Student: An exposed phenylalanine lies where a helix meets the strands of this target, an IS110 family transposase from Corynebacterium diphtheriae. What suits that surface?

The target sequence is: MTYDYVIGMDVGKYFHHACVLDIDGTQVLSKRINQNEQSLRALFSAFSAYDHKVLVVVDQPNNIGRLTVTVAQDIGIDVRYLPSLAMRQLSRIHAGNAKTDIRDAYIIAHAAKNLPESLRSVDRVEEAFLQLK

The starting minibinder, 73 residues long, is: PPPPPSARELLRQIIERLAPYRDRSPKLAAALPAYWFLANEEDEDELEEIIVRFARTVDGIMEEEVREAEARQ

Predicted structure:
């Protein structure tokens, strides 16, 4: 599936960092987003306007990331997560090994656009149920 | 004379004036949502810098489109 925008979210307890790449991979936004529903809705609605297709990718889909996942699902935009092992490997190949929220959000957005096979579903209950079959 | 618009009002007005050109400029269309988000969500004292950045972005897009049109001749 081709998206008009991908949004990489480095989730945090009080703030997230969001990196938005357009269809050409150009970064059109890099910004701290407050951990509240209004701020997340404003972000996601801005990029999903005009029937744009948006993918949101988080580095944590539960606990501190659950609000982000829930807001994305409520608006009806696709949301996936980047597992920590994949994130760790990608961190080794980008410039600088010191983690920053800005760099990490970019890494997540870049993976969302260029490595979609590295992404996993955010529905852990559904995945656990399927494993019992 | 009427008072000048605030930075927030000015940025919103410029974006609204450019919105009809989205069909003719895919690069402009791609950039506008970020600036609309910033116009609504940033603090007023940050918006003057954002207006300058927006103007440079639009100028860059228009220069590229002129160069591409000239190359097709």
């Amino acid at each position: 599936m081709t998206y008009d925008y991908v949004i990489g979210m480095d989730v945090g307890k009080y703030f997230h960092h969001a990196c938005v790449l357009d269809i050409d991979g150009t970064q059109v936004l890099s910004k701290r987003i407050n951990q509240n529903e209004q701020s997340l809705r404003a972000l996601f609605s801005a990029f999903s306007a005009y029937d744009h297709k948006v993918l949101v990718v988080v580095d944590q889909p539960n606990n501190i990331g659950r609000l982000t996942v829930t807001v994305a699902q409520d608006i009806g935009i696709d949301v996936r997560y980047l597992p920590s092992l994949a994130m760790r490997q990608l961190s080794r190949i980008h410039a600088g090994n010191a983690k920053t929220d800005i760099r990490d959000a970019y890494i997540i957005a870049h993976a969302a656009k260029n490595l979609p096979e590295s992404l996993r579903s955010v529905d852990r209950v559904e995945e656990a149920f399927l494993q019992l079959k | 004379p009427p008072p000048p618009p605030s930075a927030r009002e000015l940025l919103r007005q410029i974006i609204e004036r450019l919105a009809p050109y989205r069909d003719r400029s895919p690069k402009l269309a791609a950039a506008l949502p970020a600036y609309w988000f910033l116009a609504n969500e940033e603090d007023e004292d940050e918006l003057e810098e954002i207006i300058v950045r927006f103007a440079r972005t639009v100028d860059g897009i228009m220069e590229e489109e002129v160069r591409e049109a000239e190359a097709r001749q």

Tutor: Every structure and binding outcome here is computed, not measured. Initially, the binder's second helix rests P33 and A34 against that phenylalanine, target F47. Binder F37 lies among target L29, K31, I33, A42, L43 and A46, and binder E42 forms a salt bridge with target K31.

Student: Is the variant with P to W at position 33 and F to L at position 37 a stronger binder?

Tutor: No, it's predicted to be far weaker. No reliable pose emerges. Tryptophan may crowd target F47 while leucine underfills the neighbouring hydrophobic patch, but their effects can't be separated.

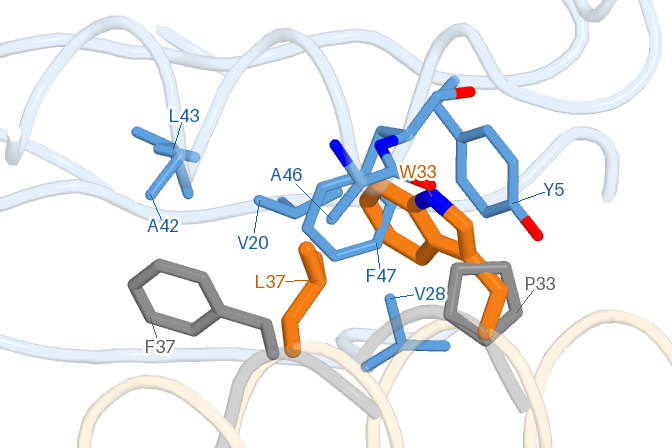
P to W at position 33 and F to L at position 37, overlaid on the earlier pose near target L43 and F47, with old side chains gray, new ones orange and target residues blue. These views use one predicted model apiece and draw its polar contacts as dashes; only those that persist from model to model count as bonds in the text.

Student: Does P to S at position 33, with E to A at position 70, give tighter binding than the start?

Tutor: Yes, far tighter in the prediction, and both edits carry forward. Binder S33 still touches target F47 and adds a hydrogen bond to the target A46 backbone, which proline cannot donate. Binder E41 gains a hydrogen bond to target S39, and binder A30 settles against target Y5 and V28, though some other packing is lost. Binder position 70 makes no lasting contact, so serine is the likelier cause.

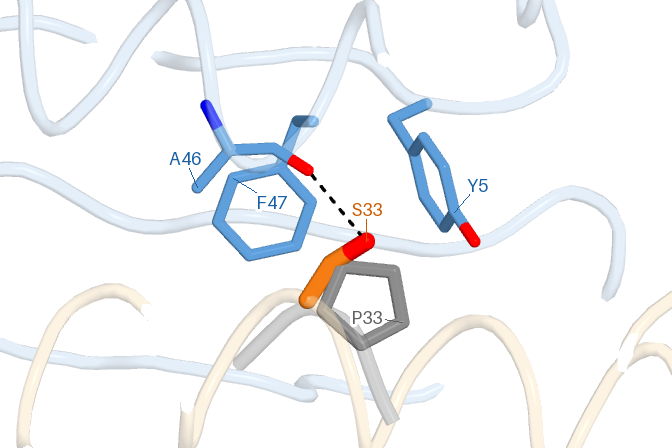
P to S at position 33, beside target Y5, A46 and F47.

Student: Is I to R at position 14, with N to A at position 40, an improvement over the best design so far?

Tutor: Yes, a predicted improvement, and both are kept. Neither position steadily touches the target before or after, so the contacts don't explain the gain.

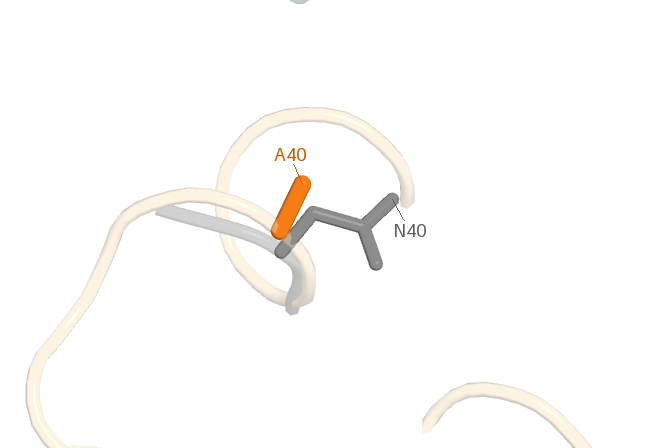
N to A at position 40, with no target residue close enough to draw.

Student: How do Q to R at position 13, E to A at position 49 and I to L at position 61 affect recognition?

Tutor: Predicted recognition looks essentially the same. Old and new residues alike lack steady target contacts, and the edits aren't kept.

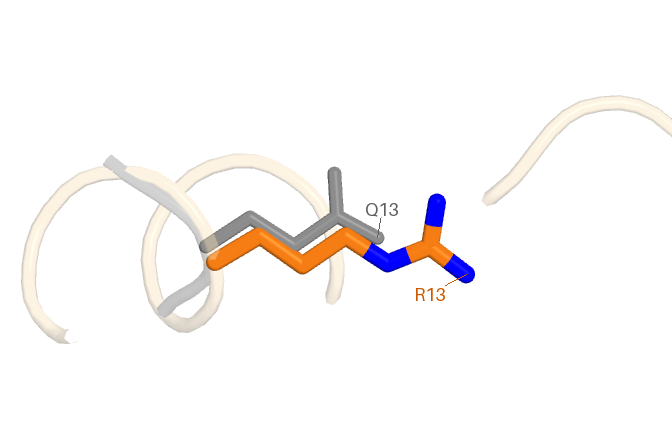
Q to R at position 13, with no target residue within drawing range.

Student: Does I to A at position 15, with S to D at position 33, compromise binding?

Tutor: Yes, predicted binding drops sharply, with no dependable pose. Charged aspartate cannot donate serine's hydrogen bond to target A46 and may sit poorly beside target F47. Trimming binder I15 could also loosen the fold.

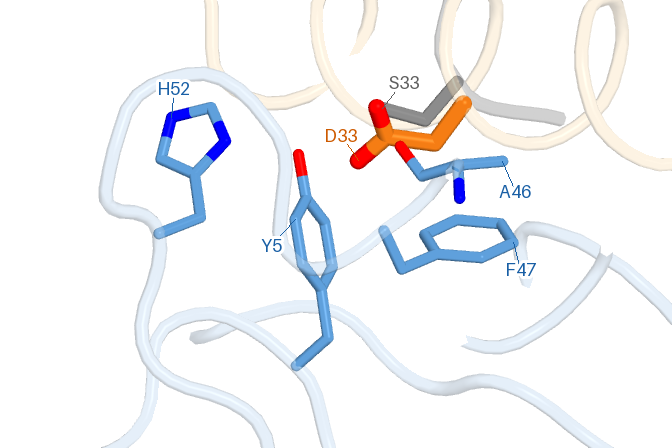
S to D at position 33, overlaid on the earlier pose near target A46 and F47.

Student: Do R to S at position 22, F to L at position 37 and L to F at position 38 damage the interface?

Tutor: Yes, binding is expected to suffer greatly. Binder S22 loses arginine's contact with target Y50, and binder L37 no longer reaches target I33, though it touches target K31. Binder F38 adds target L29, apparently without compensating. Binder K27 also loses its salt bridges to target D22 and D24 and its hydrogen bond to target T26.

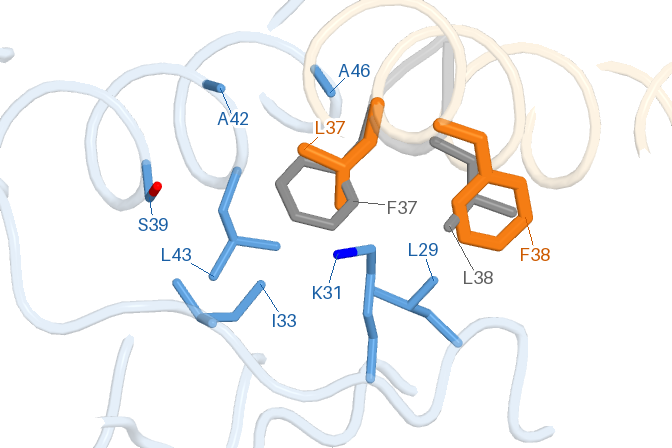
F to L at position 37 and L to F at position 38, near target L29, K31 and I33.

Student: Is the variant with A to R at position 34 and F to V at position 37 a stronger binder?

Tutor: No, it's computed to be much weaker, and its placement is uncertain. Binder A34 only grazes target V28, L29 and F47, a greasy spot that probably disfavors a long, charged arginine. Valine also lacks phenylalanine's reach.

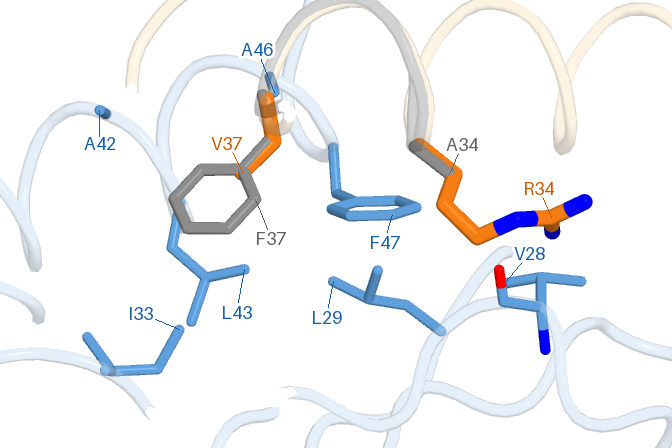
A to R at position 34 and F to V at position 37, overlaid on the earlier pose near target V28, L29 and F47.

Student: With A to V at position 29 and F to M at position 37, does it bind more tightly than the best design so far?

Tutor: No, far less tightly by prediction, with no settled pose. Flexible methionine may poorly replace a flat ring against target L29, I33, A42 and L43. Valine could also crowd target Y5 and H52, which binder A29 just brushes.

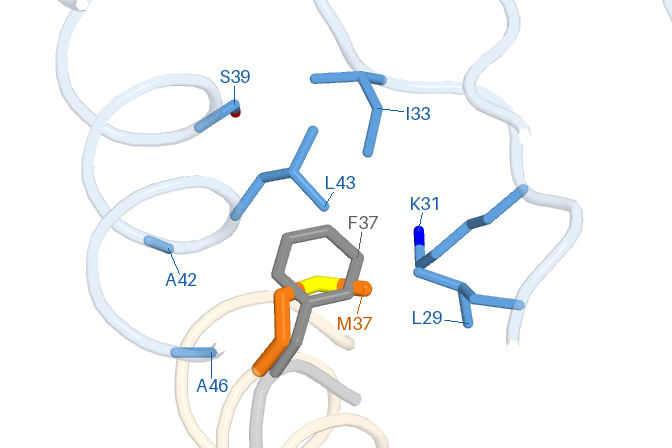
F to M at position 37, among target L29, I33, A42 and L43.

Student: Is S to V at position 33, with V to A at position 66, an improvement?

Tutor: No, it's a large predicted step backward. Binder V33 rests against target A46 and F47 but has no hydroxyl for the hydrogen bond. The bonds from binder A30 to target Y5 and binder E41 to target S39 vanish too, despite added packing elsewhere. Binder position 66 has no steady contact, so the lost polar bonds seem the likelier explanation.

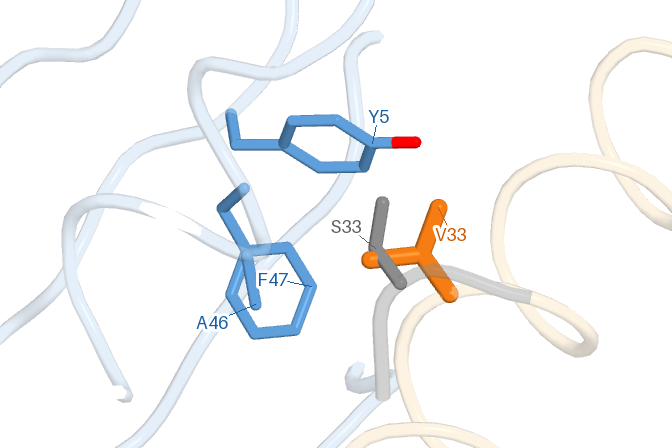
S to V at position 33, beside target Y5, A46 and F47.

Student: What happens to recognition with K to H at position 27, A to Y at position 29 and W to M at position 36?

Tutor: Modelled recognition suffers badly, and no trustworthy pose remains. Histidine, shorter and mostly neutral, probably cannot keep lysine's salt bridges to target D22 and D24, and tyrosine may crowd target Y5 and H52. Binder W36 only skims target A46 beforehand, so it has little contact to lose.

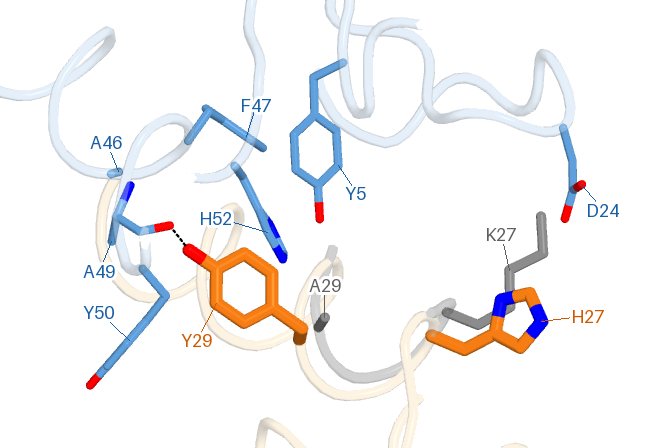
K to H at position 27 and A to Y at position 29, near target Y5, D24 and H52.

Student: Does S to M at position 33, with L to M at position 38, compromise binding?

Tutor: Yes, severely in the prediction, leaving no clear pose. Methionine cannot reproduce serine's bond to target A46 and may be too bulky there. The other edit could disturb binder L38's contact with target K31.

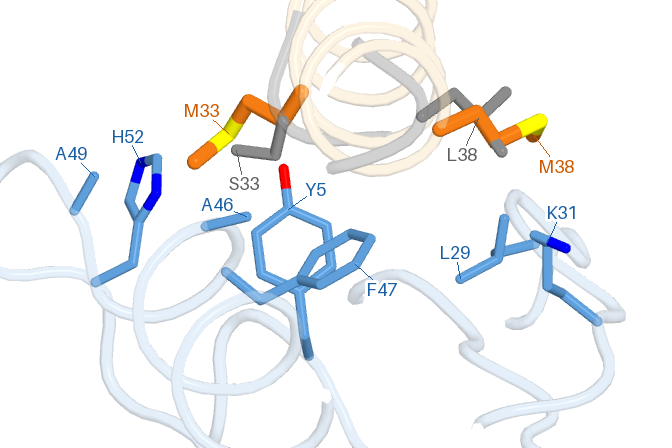
S to M at position 33 and L to M at position 38, near target K31, A46 and F47.

Student: Can you tell me whether F to L at position 37, E to Q at position 41 and E to R at position 42 damage the interface?

Tutor: Yes, predicted binding suffers heavily, with no reliable placement. Arginine puts a positive charge where glutamate pairs with target K31, which suggests repulsion. The binder also gives up its ring at 37, and glutamine may alter the bond to target S39.

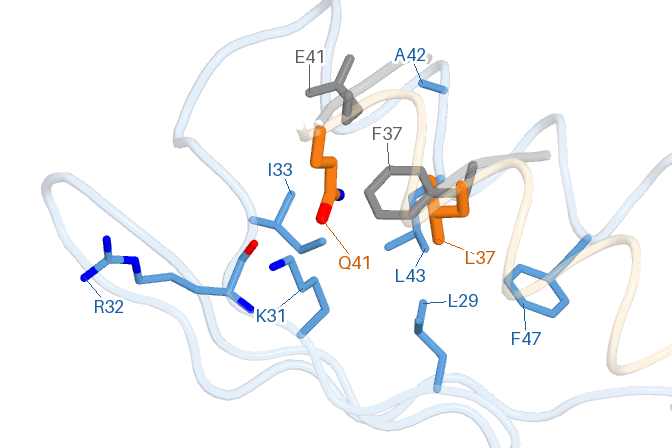
F to L at position 37 and E to Q at position 41, overlaid on the earlier pose near target K31, I33 and A42.

Student: Does A to I at position 30, with E to D at position 41, make a stronger binder?

Tutor: No, a far weaker one is predicted, its pose unresolved. Binder A30 sits close enough to target Y5 for a backbone hydrogen bond, so isoleucine may not fit. Aspartate keeps glutamate's charge but may fall short of target S39.

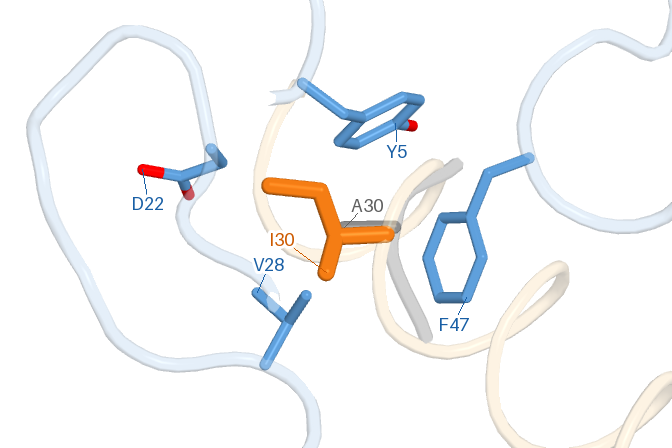
A to I at position 30, overlaid on the earlier pose near target Y5 and V28.

Student: Does the variant with F to Y at position 37, E to M at position 41 and E to N at position 42 bind more tightly?

Tutor: No, it's expected to bind much less tightly, and no convincing pose appears. Tyrosine may bury a hydroxyl in the hydrophobic patch, while the other edits remove the carboxylates that engage target S39 and K31.

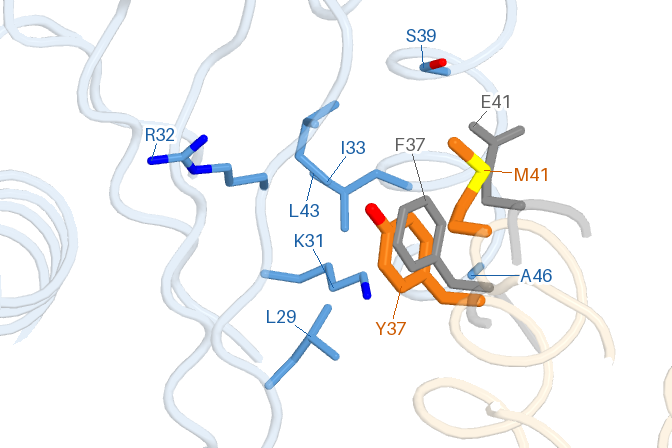
F to Y at position 37 and E to M at position 41, near target I33, S39 and L43.

Student: Are P to R at position 26, A to V at position 34 and E to P at position 48 an improvement?

Tutor: Yes, a predicted improvement, and all three carry forward. Binder V34 nestles against target V28, L29 and F47, which alanine scarcely reaches. Unlike proline, binder R26 contacts target I23 and forms a salt bridge with target D24, although binder K27 loses its bonds to target D22, D24 and T26. Binder position 48 stays without steady contact. Better filling and the new charge pair may both contribute.

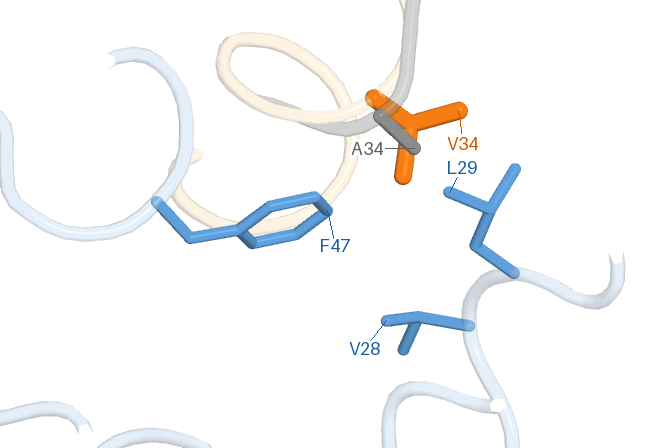
A to V at position 34, beside target V28, L29 and F47.

Student: How does A to G at position 29, with F to I at position 37, affect recognition?

Tutor: Predicted recognition suffers greatly, with no secure pose. Branched isoleucine probably cannot cover the ring's patch around target L29, I33 and L43, and glycine may destabilize the binder's helix.

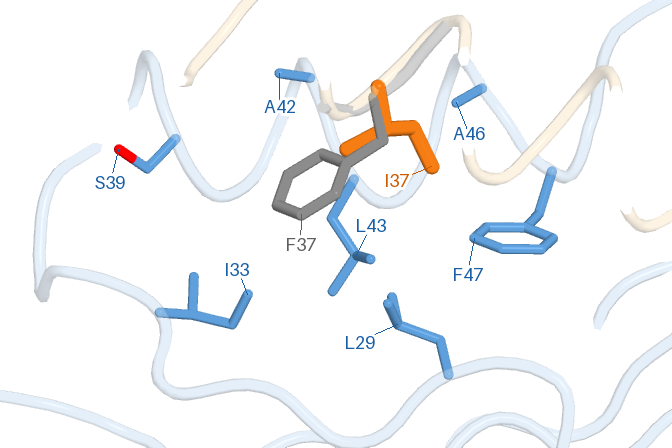
F to I at position 37, overlaid on the earlier pose near target L29, I33 and L43.

Student: Do S to T at position 6, Y to E at position 21 and W to M at position 36 compromise binding?

Tutor: No, the prediction roughly matches the best design so far, which stays. Binder M36 keeps tryptophan's contact with target A46 and adds target A49 and Y50, without evident benefit. The other positions make no lasting contact.

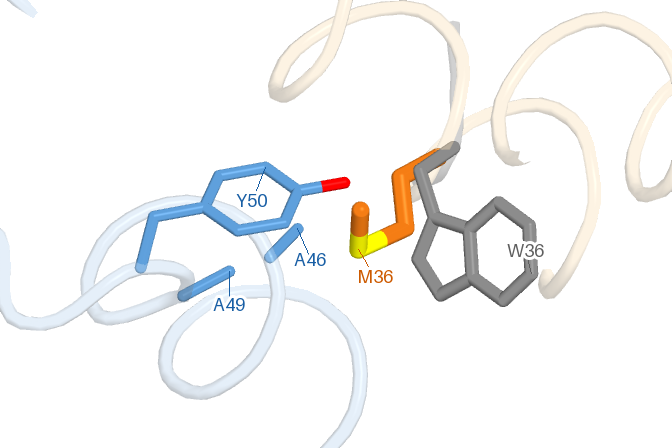
W to M at position 36, beside target A46, A49 and Y50.

Student: Would P to S at position 5, W to M at position 36 and I to L at position 51 damage the interface?

Tutor: No, binding is expected to hold, though the edits aren't adopted. Again only binder M36 among them touches the target, at A46, A49 and Y50. Its tolerance here suggests that the earlier loss involving it owes more to the edits at binder positions 27 and 29.

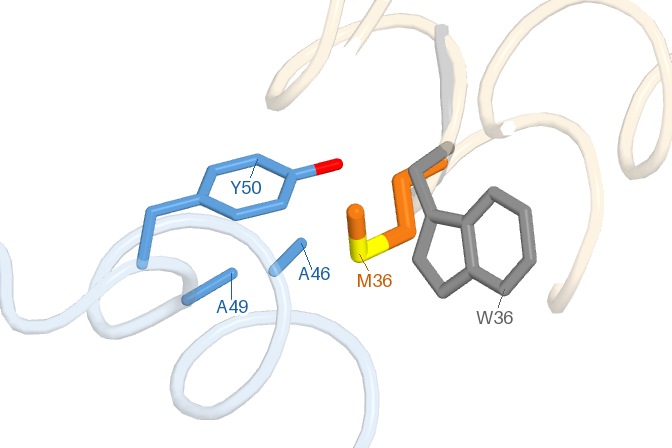
W to M at position 36, with target A46, A49 and Y50 nearby.

Student: Which design comes out best overall?

Tutor: The one carrying R14, R26, S33, V34, A40, P48 and A70. It is predicted to bind far better than the start, with a confidently modelled interface.

Its sequence is: PPPPPSARELLRQRIERLAPYRDRSRKLAAALSVYWFLAAEEDEDELPEIIVRFARTVDGIMEEEVREAAARQ

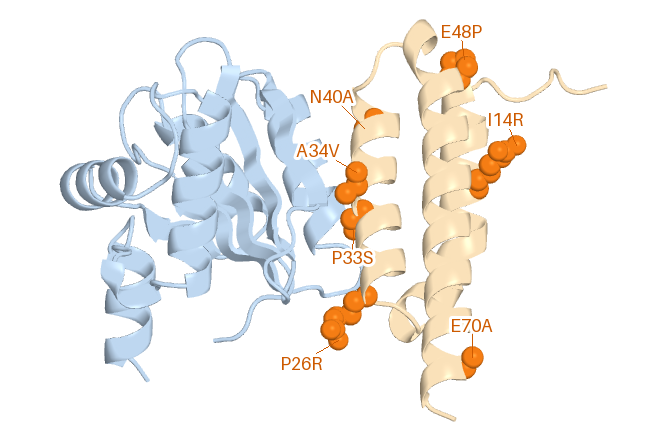
The whole final complex, with the target pale blue, the binder pale orange and side chains that differ from the start as orange spheres.

Student: So what does this target want from a binder?

Tutor: The predictions favor a helix with a hydrophobic centre: phenylalanine at binder position 37 against target L29, I33, A42 and L43, and valine at 34 against target V28, L29 and F47. Every variant replacing binder F37 fares far worse, though none changes it alone. Nearby, they favor small binder residues, alanine at 30 against target Y5 and serine at 33 bonding to the target A46 backbone.

Around that centre, they favor binder E41 for target S39, binder L38 and E42 for target K31, binder R22 for target Y50, and a positive side chain near target D24. Binder position 36 accepts tryptophan or methionine. Since the edits come in groups, the cautions are inferences: avoid bulk at binder positions 29 and 30, losing the small hydrogen bond donor at 33, charge at 34, replacing the phenylalanine at 37, and giving up the glutamates at 41 and 42.